# Design review: a minibinder for a halobacterial OB-fold protein

The target was an OB-fold domain-containing protein from Halobacteria.

Target sequence: MSRFPATRCANCGTVYGHRVSVCRECHADEMESHPISGRGTVYATTTIRVPSAKFEGDAPYEVCIVDVGTDEPVRVTARLTDREDPEPGDEVRFVERQNGTIYFEIHG

Starting binder sequence: SSRSRAVQELAQALVQMAELIDEAQTEENPEELKSELEELEQIYQELERQGDPSTESLKEVFEDQYQELRQLIKRMRG

In silico complex, binder last:
């Protein structure tokens, strides 16, 4: 089971899903590893048909906004490893982070 | 597509942003990153002008990532 590698501000406790170096709330630069549950829920979906140069061979592909975690979820942009038609409310689980991109798969 | 064009454009920008942030971890030359960040900001500002409510939750993610990339680029210069 893969935990999602969130980041937490050591000064104020704000949790971020994407990598941040400086806390947006308190402006401290003391960020620490904060693994959380890799379970998430799809908040929104879209299909990328005209990708950026680095993803030219992948189109079309699905992009999701995922709320990750069970208690205080963090919102991230992610791709799906499976090509099913995701809908808001679908349950997903974290797979990996590769080349800056966060990957989930549909659970169920 | 089952999503508005504004959501598609912002999601594309977010995917590109995530990749740029990853590149910024190992890149020592900020000029290309700065140029790409300026392009992403222009896309975001146009989406703000359009005011499509379907993009609101994505805007928070964009703002977080925009500030992170900006900070990383500033660190490269100093």
């Amino acid at each position: 089971m893969s935990r999602f590698p969130a980041t937490r501000c050591a000064n104020c406790g704000t949790v971020y899903g994407h990598r941040v170096s400086v806390c947006r709330e308190c402006h401290a630069d003391e960020m620490e590893s904060h693994p959380i549950s890799g379970r998430g829920t799809v908040y929104a979906t879209t299909t990328i048909r005209v990708p950026s140069a680095k993803f030219e061979g992948d189109a079309p592909y699905e992009v999701c906004i995922v709320d990750v975690g069970t208690d205080e979820p963090v919102r991230v942009t992610a791709r799906l490893t499976d090509r099913e038609d995701p809908e808001p409310g679908d349950e997903v689980r974290f797979v990996e982070r590769q080349n800056g991109t966060i990957y989930f798969e549909i659970h169920g | 597509s089952s999503r508005s064009r504004a959501v598609q454009e912002l999601a594309q920008a977010l995917v590109q942003m995530a990749e740029l942030i990853d590149e910024a971890q190992t890149e020592e030359n900020p000029e290309e990153l700065k140029s790409e960040l300026e392009e992403l900001e222009q896309i975001y500002q146009e989406l703000e002008r359009q005011g499509d409510p379907s993009t609101e939750s994505l805007k928070e993610v964009f703002e977080d990532q925009y500030q992170e990339l900006r900070q990383l680029i500033k660190r490269m210069r100093g």

Nothing here rests on binding measurements; every structure and outcome is a computed prediction.

## Design 1: R3S, S54A, Q65E

In the starting binder, the first template, R3 grazed target A44, T45 and P88, S54 had no stable partner, and Q65 rested on target H18. With these mutations, the binder's predicted hold was essentially unchanged, and the template was kept. S3 hydrogen-bonded to the backbone of target T45, and E65 stayed on target H18, probably because glutamate preserves glutamine's shape.

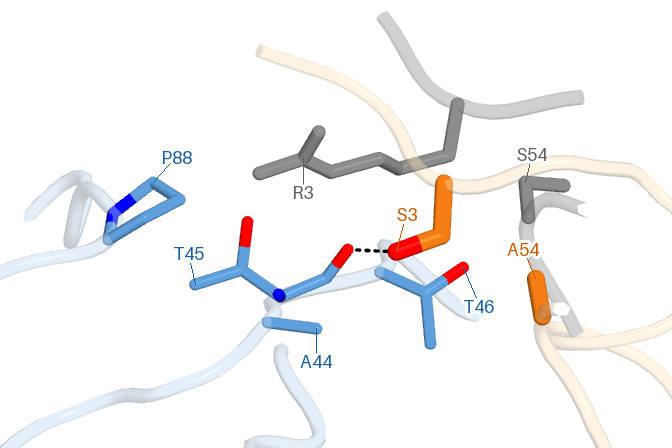
R3S and S54A, with old side chains gray, new ones orange, and target A44, T45, T46 and P88 blue. Throughout, dashed lines are the polar contacts of just the one model drawn; the text goes by what most predictions agree on, which may be fewer bonds.

## Design 2: Q12F, E68I

Binder Q12, on helix 1, touched target I48 and hydrogen-bonded to the V50 backbone. Binder E68, on helix 3, touched target V20 and hydrogen-bonded to S21. Next to the template, this variant was predicted to bind worse. No reliable pose emerged, but neither new side chain can form hydrogen bonds, a plausible cost.

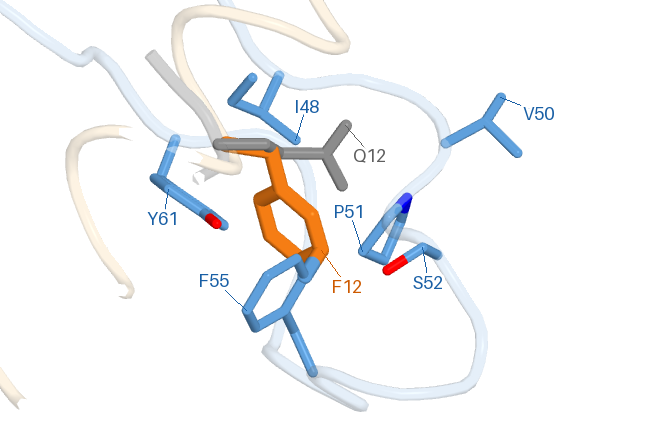
Q12F with target I48, V50, S52 and Y61.

## Design 3: R3I, E19W, R75N

All three binder residues made only glancing contacts: R3 near target T45, E19 near target K54 and F55, and R75 near target S21 and V22. The variant's modelled grip neither tightened nor loosened appreciably. I3 settled against target A44 to T46, W19 covered target K54 and F55, and N75 found no lasting partner. The contacts did not explain why the added packing brought no gain.

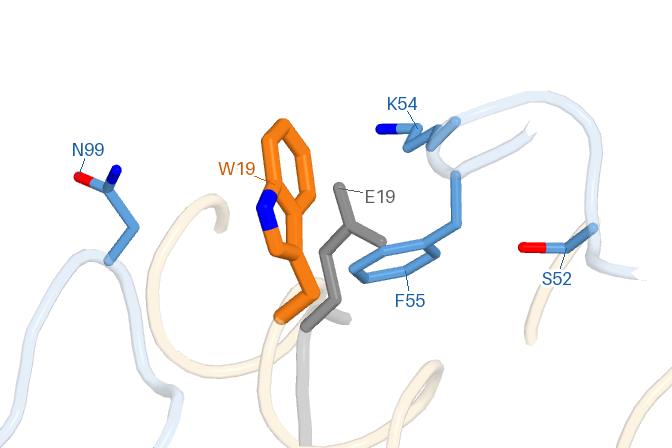
E19W with target S52, K54, F55 and N99.

## Design 4: Q71L, L72M, R75I

Near the end of binder helix 3, Q71 lay against target V22, L72 brushed target S21, and R75 brushed both. The thing to know about these mutations is that they greatly strengthened the predicted interaction, and all three entered the template.

L71 now met target R24, M72 spanned target V20 to V22, and I75 covered target V22. On helix 1, binder Q8 and Q12 gained hydrogen bonds to the target backbone at R49 and S52, respectively. Nonpolar side chains probably suited the two valines and the arginine's aliphatic stem, though no single mutation could be credited.

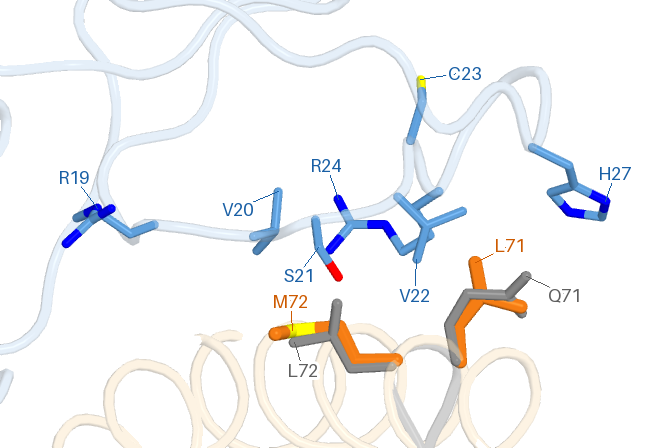
L72M and Q71L with target V20, S21, V22 and R24, the old binder overlaid on the new pose.

## Design 5: R3L, S57W

In the new template, R3 leaned on target T46 and S57 on target Y43. With R3L and S57W, the computed hold loosened sharply. L3 touched target T45 and T46, and W57 reached target Y43, A44, I65 and R75, but binder Q8 and Q25 lost their hydrogen bonds to the target backbone. The bulky indole may have shifted the helices out of position.

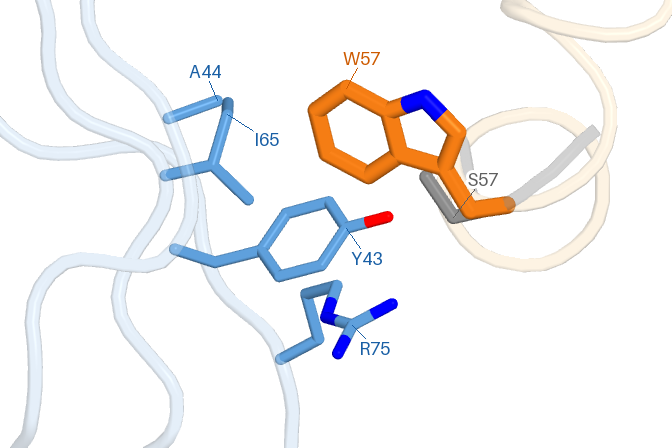
S57W with target Y43, A44, I65 and R75, the old binder overlaid on the new pose.

## Design 6: R3Y, L58V, Q65H

Binder R3 touched target T46, L58 sat on target I65, and Q65 hydrogen-bonded to target H18 and T77. Next to the template, the variant was predicted to bind far worse, and it could not be placed with confidence. Valine may have underfilled the space at 58, or histidine may have suited glutamine's partners poorly.

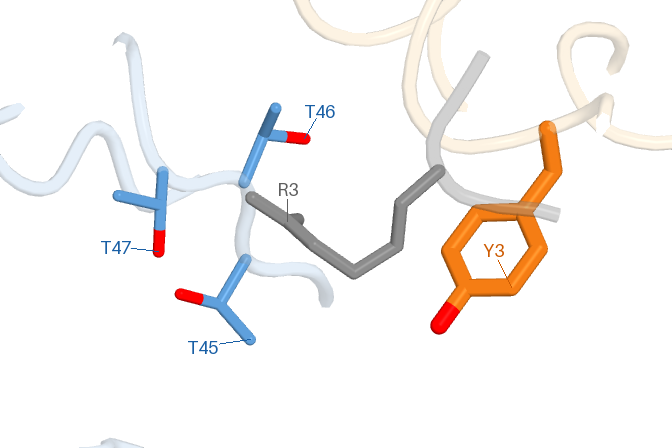
R3Y with target T45, T46 and T47, the variant overlaid on the earlier design's pose.

## Design 7: R3Q, E19T, Q65Y

Binder R3 lay on target T46, E19 touched target F55 and hydrogen-bonded to target T101, and Q65 bridged target H18 and T77. The variant's predicted grip stayed about the same. Q3 bonded to the target backbone at T45 and T47, T19 touched target G100, and Y65 preserved the bridge. Contacts lost by binder L14 and D22 may have offset the gains.

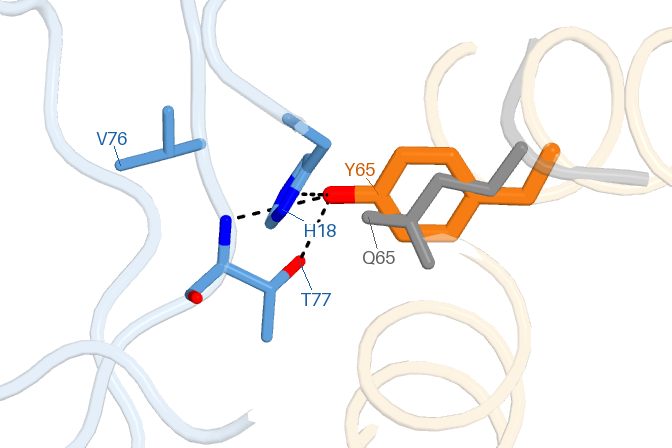
Q65Y with target H18, V76 and T77.

## Design 8: V15Q, A18D, Q65E

Binder V15 nestled against target F55, V63 and R79, A18 skimmed target H18 and G100, and Q65 bonded to target H18 and T77. Together, the mutations greatly weakened the predicted interaction, leaving no dependable pose. Likely costs were a polar amide on a largely nonpolar patch and a charge at 18 with little room for water.

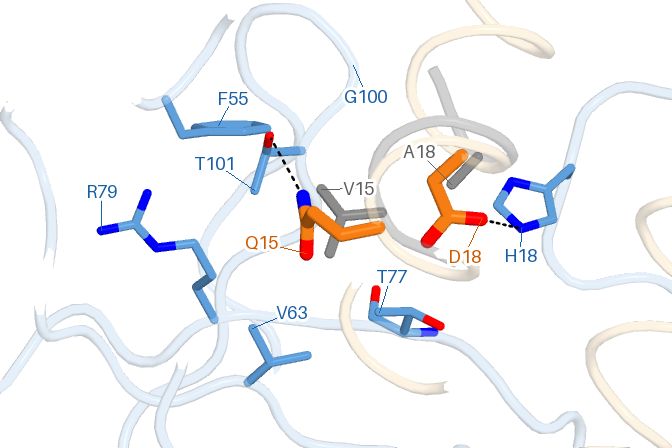
V15Q and A18D with target H18, F55, V63, R79 and G100.

## Design 9: Q8M, E68V

Binder Q8 touched target I48 and hydrogen-bonded to the R49 backbone, while binder E68 touched target V20 and formed a salt bridge with R24. With Q8M and E68V, the modelled hold became much looser. Both replacements kept the packing but gave up the polar interaction. Those losses probably mattered, although their shares could not be separated.

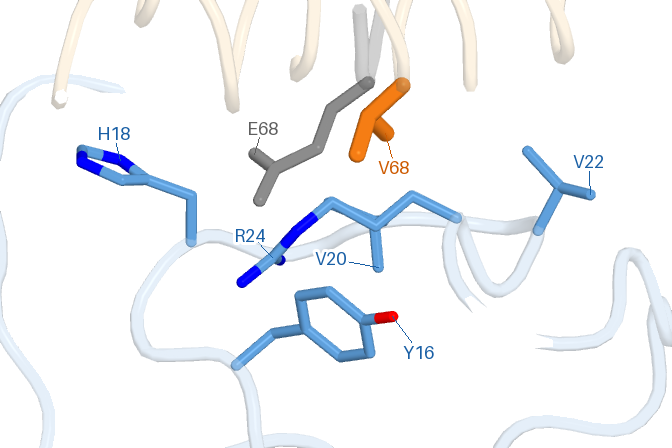
E68V with target Y16, V20 and R24.

## Design 10: R3S, A18D, E36R

Binder R3 rested on target T46, A18 lightly met target H18 and G100, and E36, on helix 2, just reached target K54. Compared with the template, predicted binding was far worse, with no trustworthy pose. A18D was the natural suspect, since it also appeared in design 8 and R3S had been tolerated in design 1, but it was not tested alone.

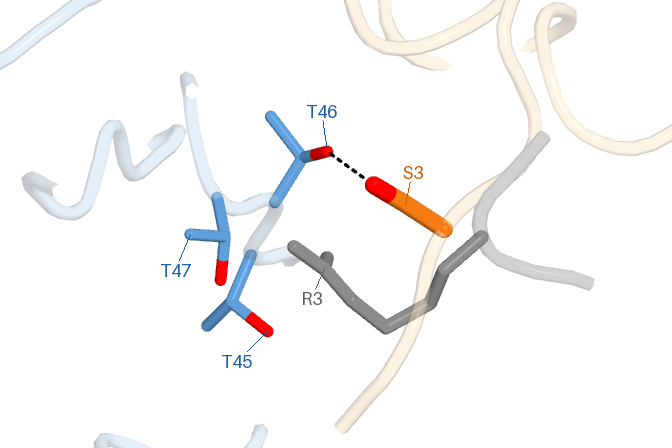
R3S with target T45, T46 and T47.

## Design 11: Q12E, L58F

Binder Q12 packed against target I48, P51 and S52 and hydrogen-bonded to V50, S52 and Y61. Binder L58 touched only target I65. The variant's predicted grip tightened, and both mutations joined the template.

E12 lost the bond to target V50 but kept those to Y61 and the S52 backbone, adding one to the S52 side chain and contact with F55. Binder F58 spread across target A44, T45, T46 and I65. The carboxylate probably suited the two hydroxyl donors, while the ring covered more strand surface; either or both could explain the gain.

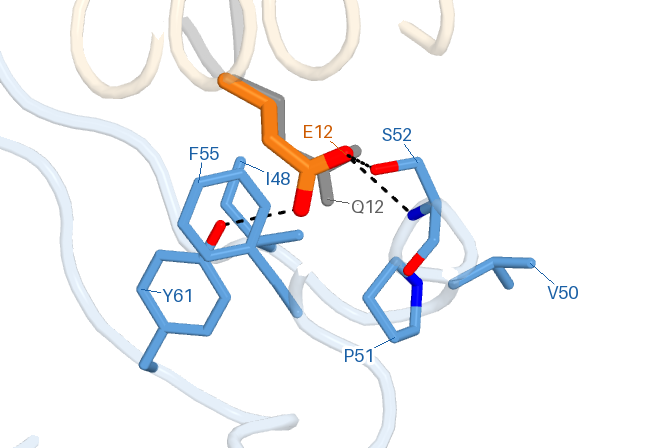
Q12E with target I48, P51, S52, F55 and Y61.

## Design 12: Q8A, L10F, V15L

Binder Q8 lay along target T47 and I48 and bonded to the R49 backbone. Binder L10 had no regular partner, and V15 sat against target F55, V63 and R79. The main point about this set is that it weakened the predicted interaction. A8 scarcely reached target I48, F10 remained unengaged, and L15 added target Y61. Losing the glutamine's hydrogen bond was the likeliest cause, consistent with design 9.

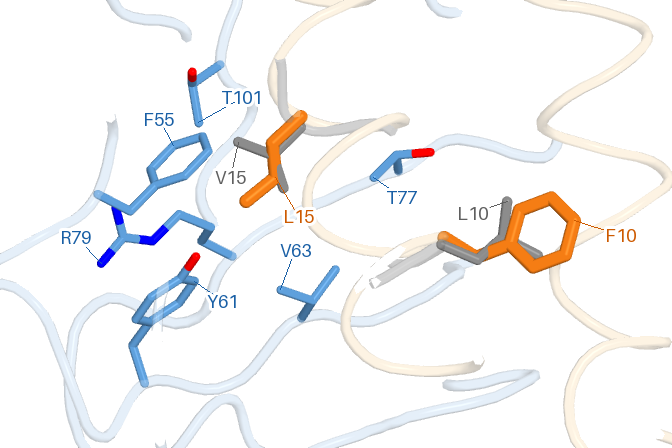
V15L and L10F with target F55, Y61, V63 and R79.

## Design 13: E12N, Q65H

Binder E12 hydrogen-bonded to target S52 and Y61, and Q65 to target H18 and T77. With E12N and Q65H, the computed hold loosened. N12 retained only target I48 and Y61, apparently too short to engage S52. Binder H65 kept the bond to target T77 and still touched H18, but no longer bonded to it.

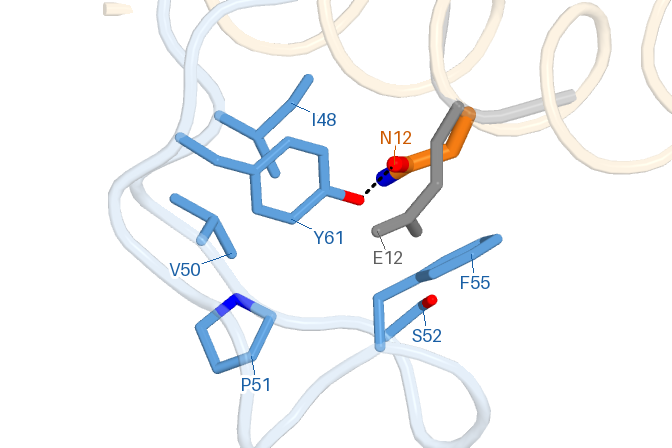
E12N with target I48, S52 and Y61.

## Design 14: Q25E, Q65T, E68I

Binder Q25 bonded to the backbone of target R19, Q65 bridged target H18 and T77, and E68 paired with target R24. Next to the template, the variant was expected to bind worse. E25 hardly reached target R19, T65 fell out of steady contact, and I68 packed against target Y16, V20 and R24 without a salt bridge. Shedding polar interactions at all three sites probably accounted for the decline.

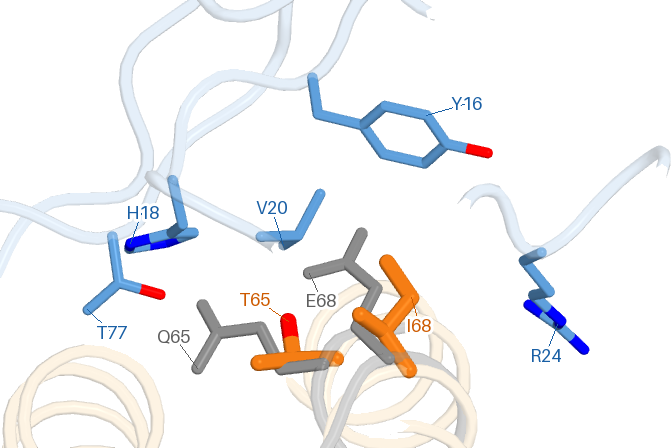
E68I and Q65T with target H18, V20, R24 and T77.

## Design 15: E12F, V15F, A18H

Binder E12 bonded to target S52 and Y61, V15 contacted target F55, V63 and R79, and A18 grazed target H18 and G100. The variant's predicted grip loosened greatly. F12 touched target I48 and S52 without hydrogen bonds, F15 traded target F55 for T101, and the binder's new H18 met target T77. Three rings on one helix face may have crowded the site, compounding the lost bonds.

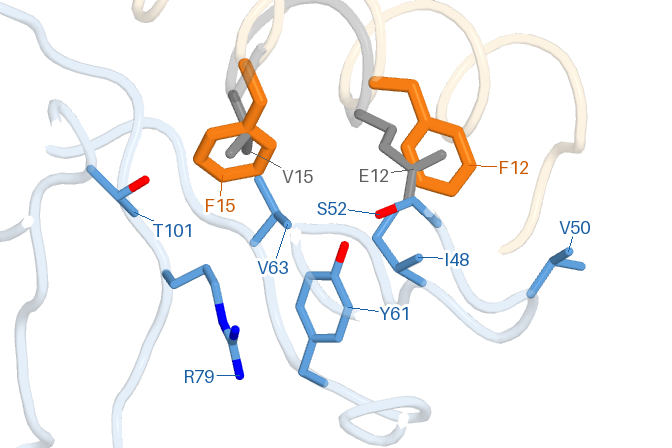
E12F and V15F with target I48, S52, V63, R79 and T101.

## Design 16: V15L, D64R

Binder V15 lay against target F55, V63 and R79, and D64 against target R24. The thing to know about this pair is that it left the predicted interaction roughly as it was. L15 again added target Y61, while R64 stayed on target R24 despite their like charges. Both seemed tolerable, though opposing effects could have cancelled.

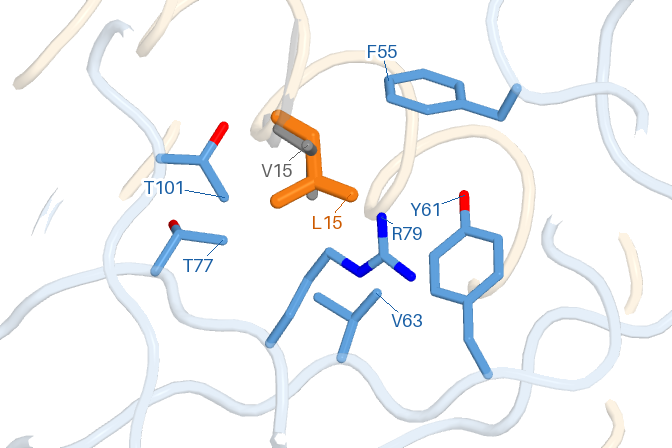
V15L with target F55, Y61, V63 and R79.

## Design 17: V15L, A18N

Binder V15 occupied the patch around target F55 and V63, and A18 faintly touched target H18 and G100. With V15L and A18N, the modelled hold was about unchanged. L15 reached target Y61, and N18 touched target H18 and bonded to the T77 backbone. Binder E19 and Q65 lost hydrogen bonds, perhaps balancing those gains.

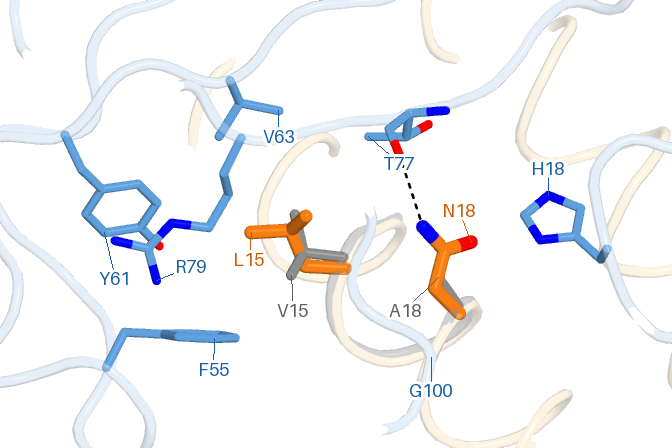
V15L and A18N with target H18, F55, Y61 and T77.

## Design 18: Q25N, E68T

Binder Q25 bonded to the backbone of target R19, and E68 contacted target Y16 and V20 and formed a salt bridge with R24. Next to the template, the variant was predicted to bind about equally well, so it was not adopted. N25 kept the backbone bond, whereas T68 touched only target V20. The salt bridge therefore appeared dispensable here; threonine's polarity may have suited the site better than valine or isoleucine.

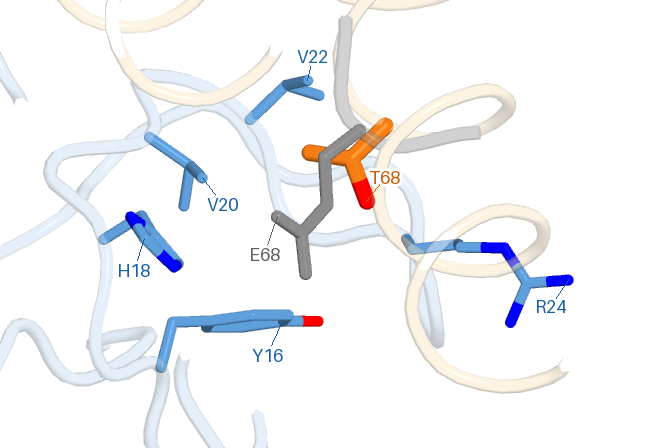
E68T with target Y16, V20 and R24.

## The best design and what the predictions favor

Design 11 was the best overall, carrying Q12E, L58F, Q71L, L72M and R75I. It was predicted to bind far better than the start, with a confidently modelled interface.

Final binder sequence: SSRSRAVQELAEALVQMAELIDEAQTEENPEELKSELEELEQIYQELERQGDPSTESFKEVFEDQYQELRLMIKIMRG

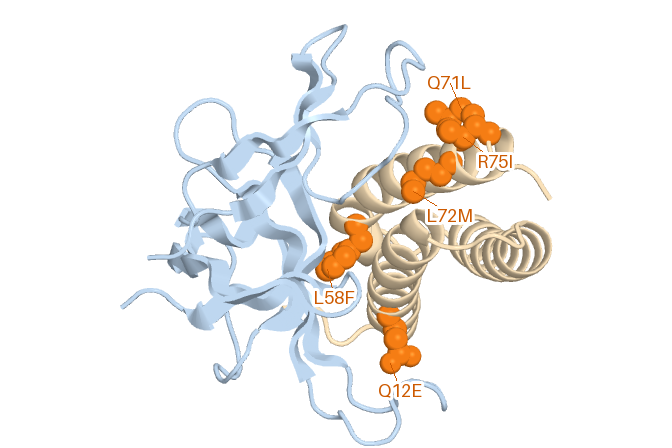
The final complex, with the target pale blue, the binder pale orange and side chains that differ from the start as orange spheres.

On binder helix 3, the predictions favor nonpolar side chains at 71, 72 and 75 against target V20, V22, R24 and H27, the combination behind the largest gain. They also favor phenylalanine at 58 over target A44 to T46 and I65, although it was tested only alongside Q12E. Position 65 appears best served by a residue that can bond to both target H18 and T77, as glutamine and tyrosine did, and position 68 by glutamate or threonine.

On binder helix 1, they favor glutamine at 8 for the backbone of target R49, glutamate at 12 for target S52 and Y61, and valine or leucine at 15 against target F55 and V63. A small, neutral residue suits 18, and an amide at 25 reaches the backbone of target R19. Extra contacts from binder positions 3 and 19 brought no evident benefit.

The binder changes to avoid, each seen only in combination, are methionine or alanine at 8, phenylalanine or asparagine at 12, glutamine or phenylalanine at 15, aspartate or histidine at 18, tryptophan at 57, valine at 58, histidine or threonine at 65, and valine or isoleucine at 68.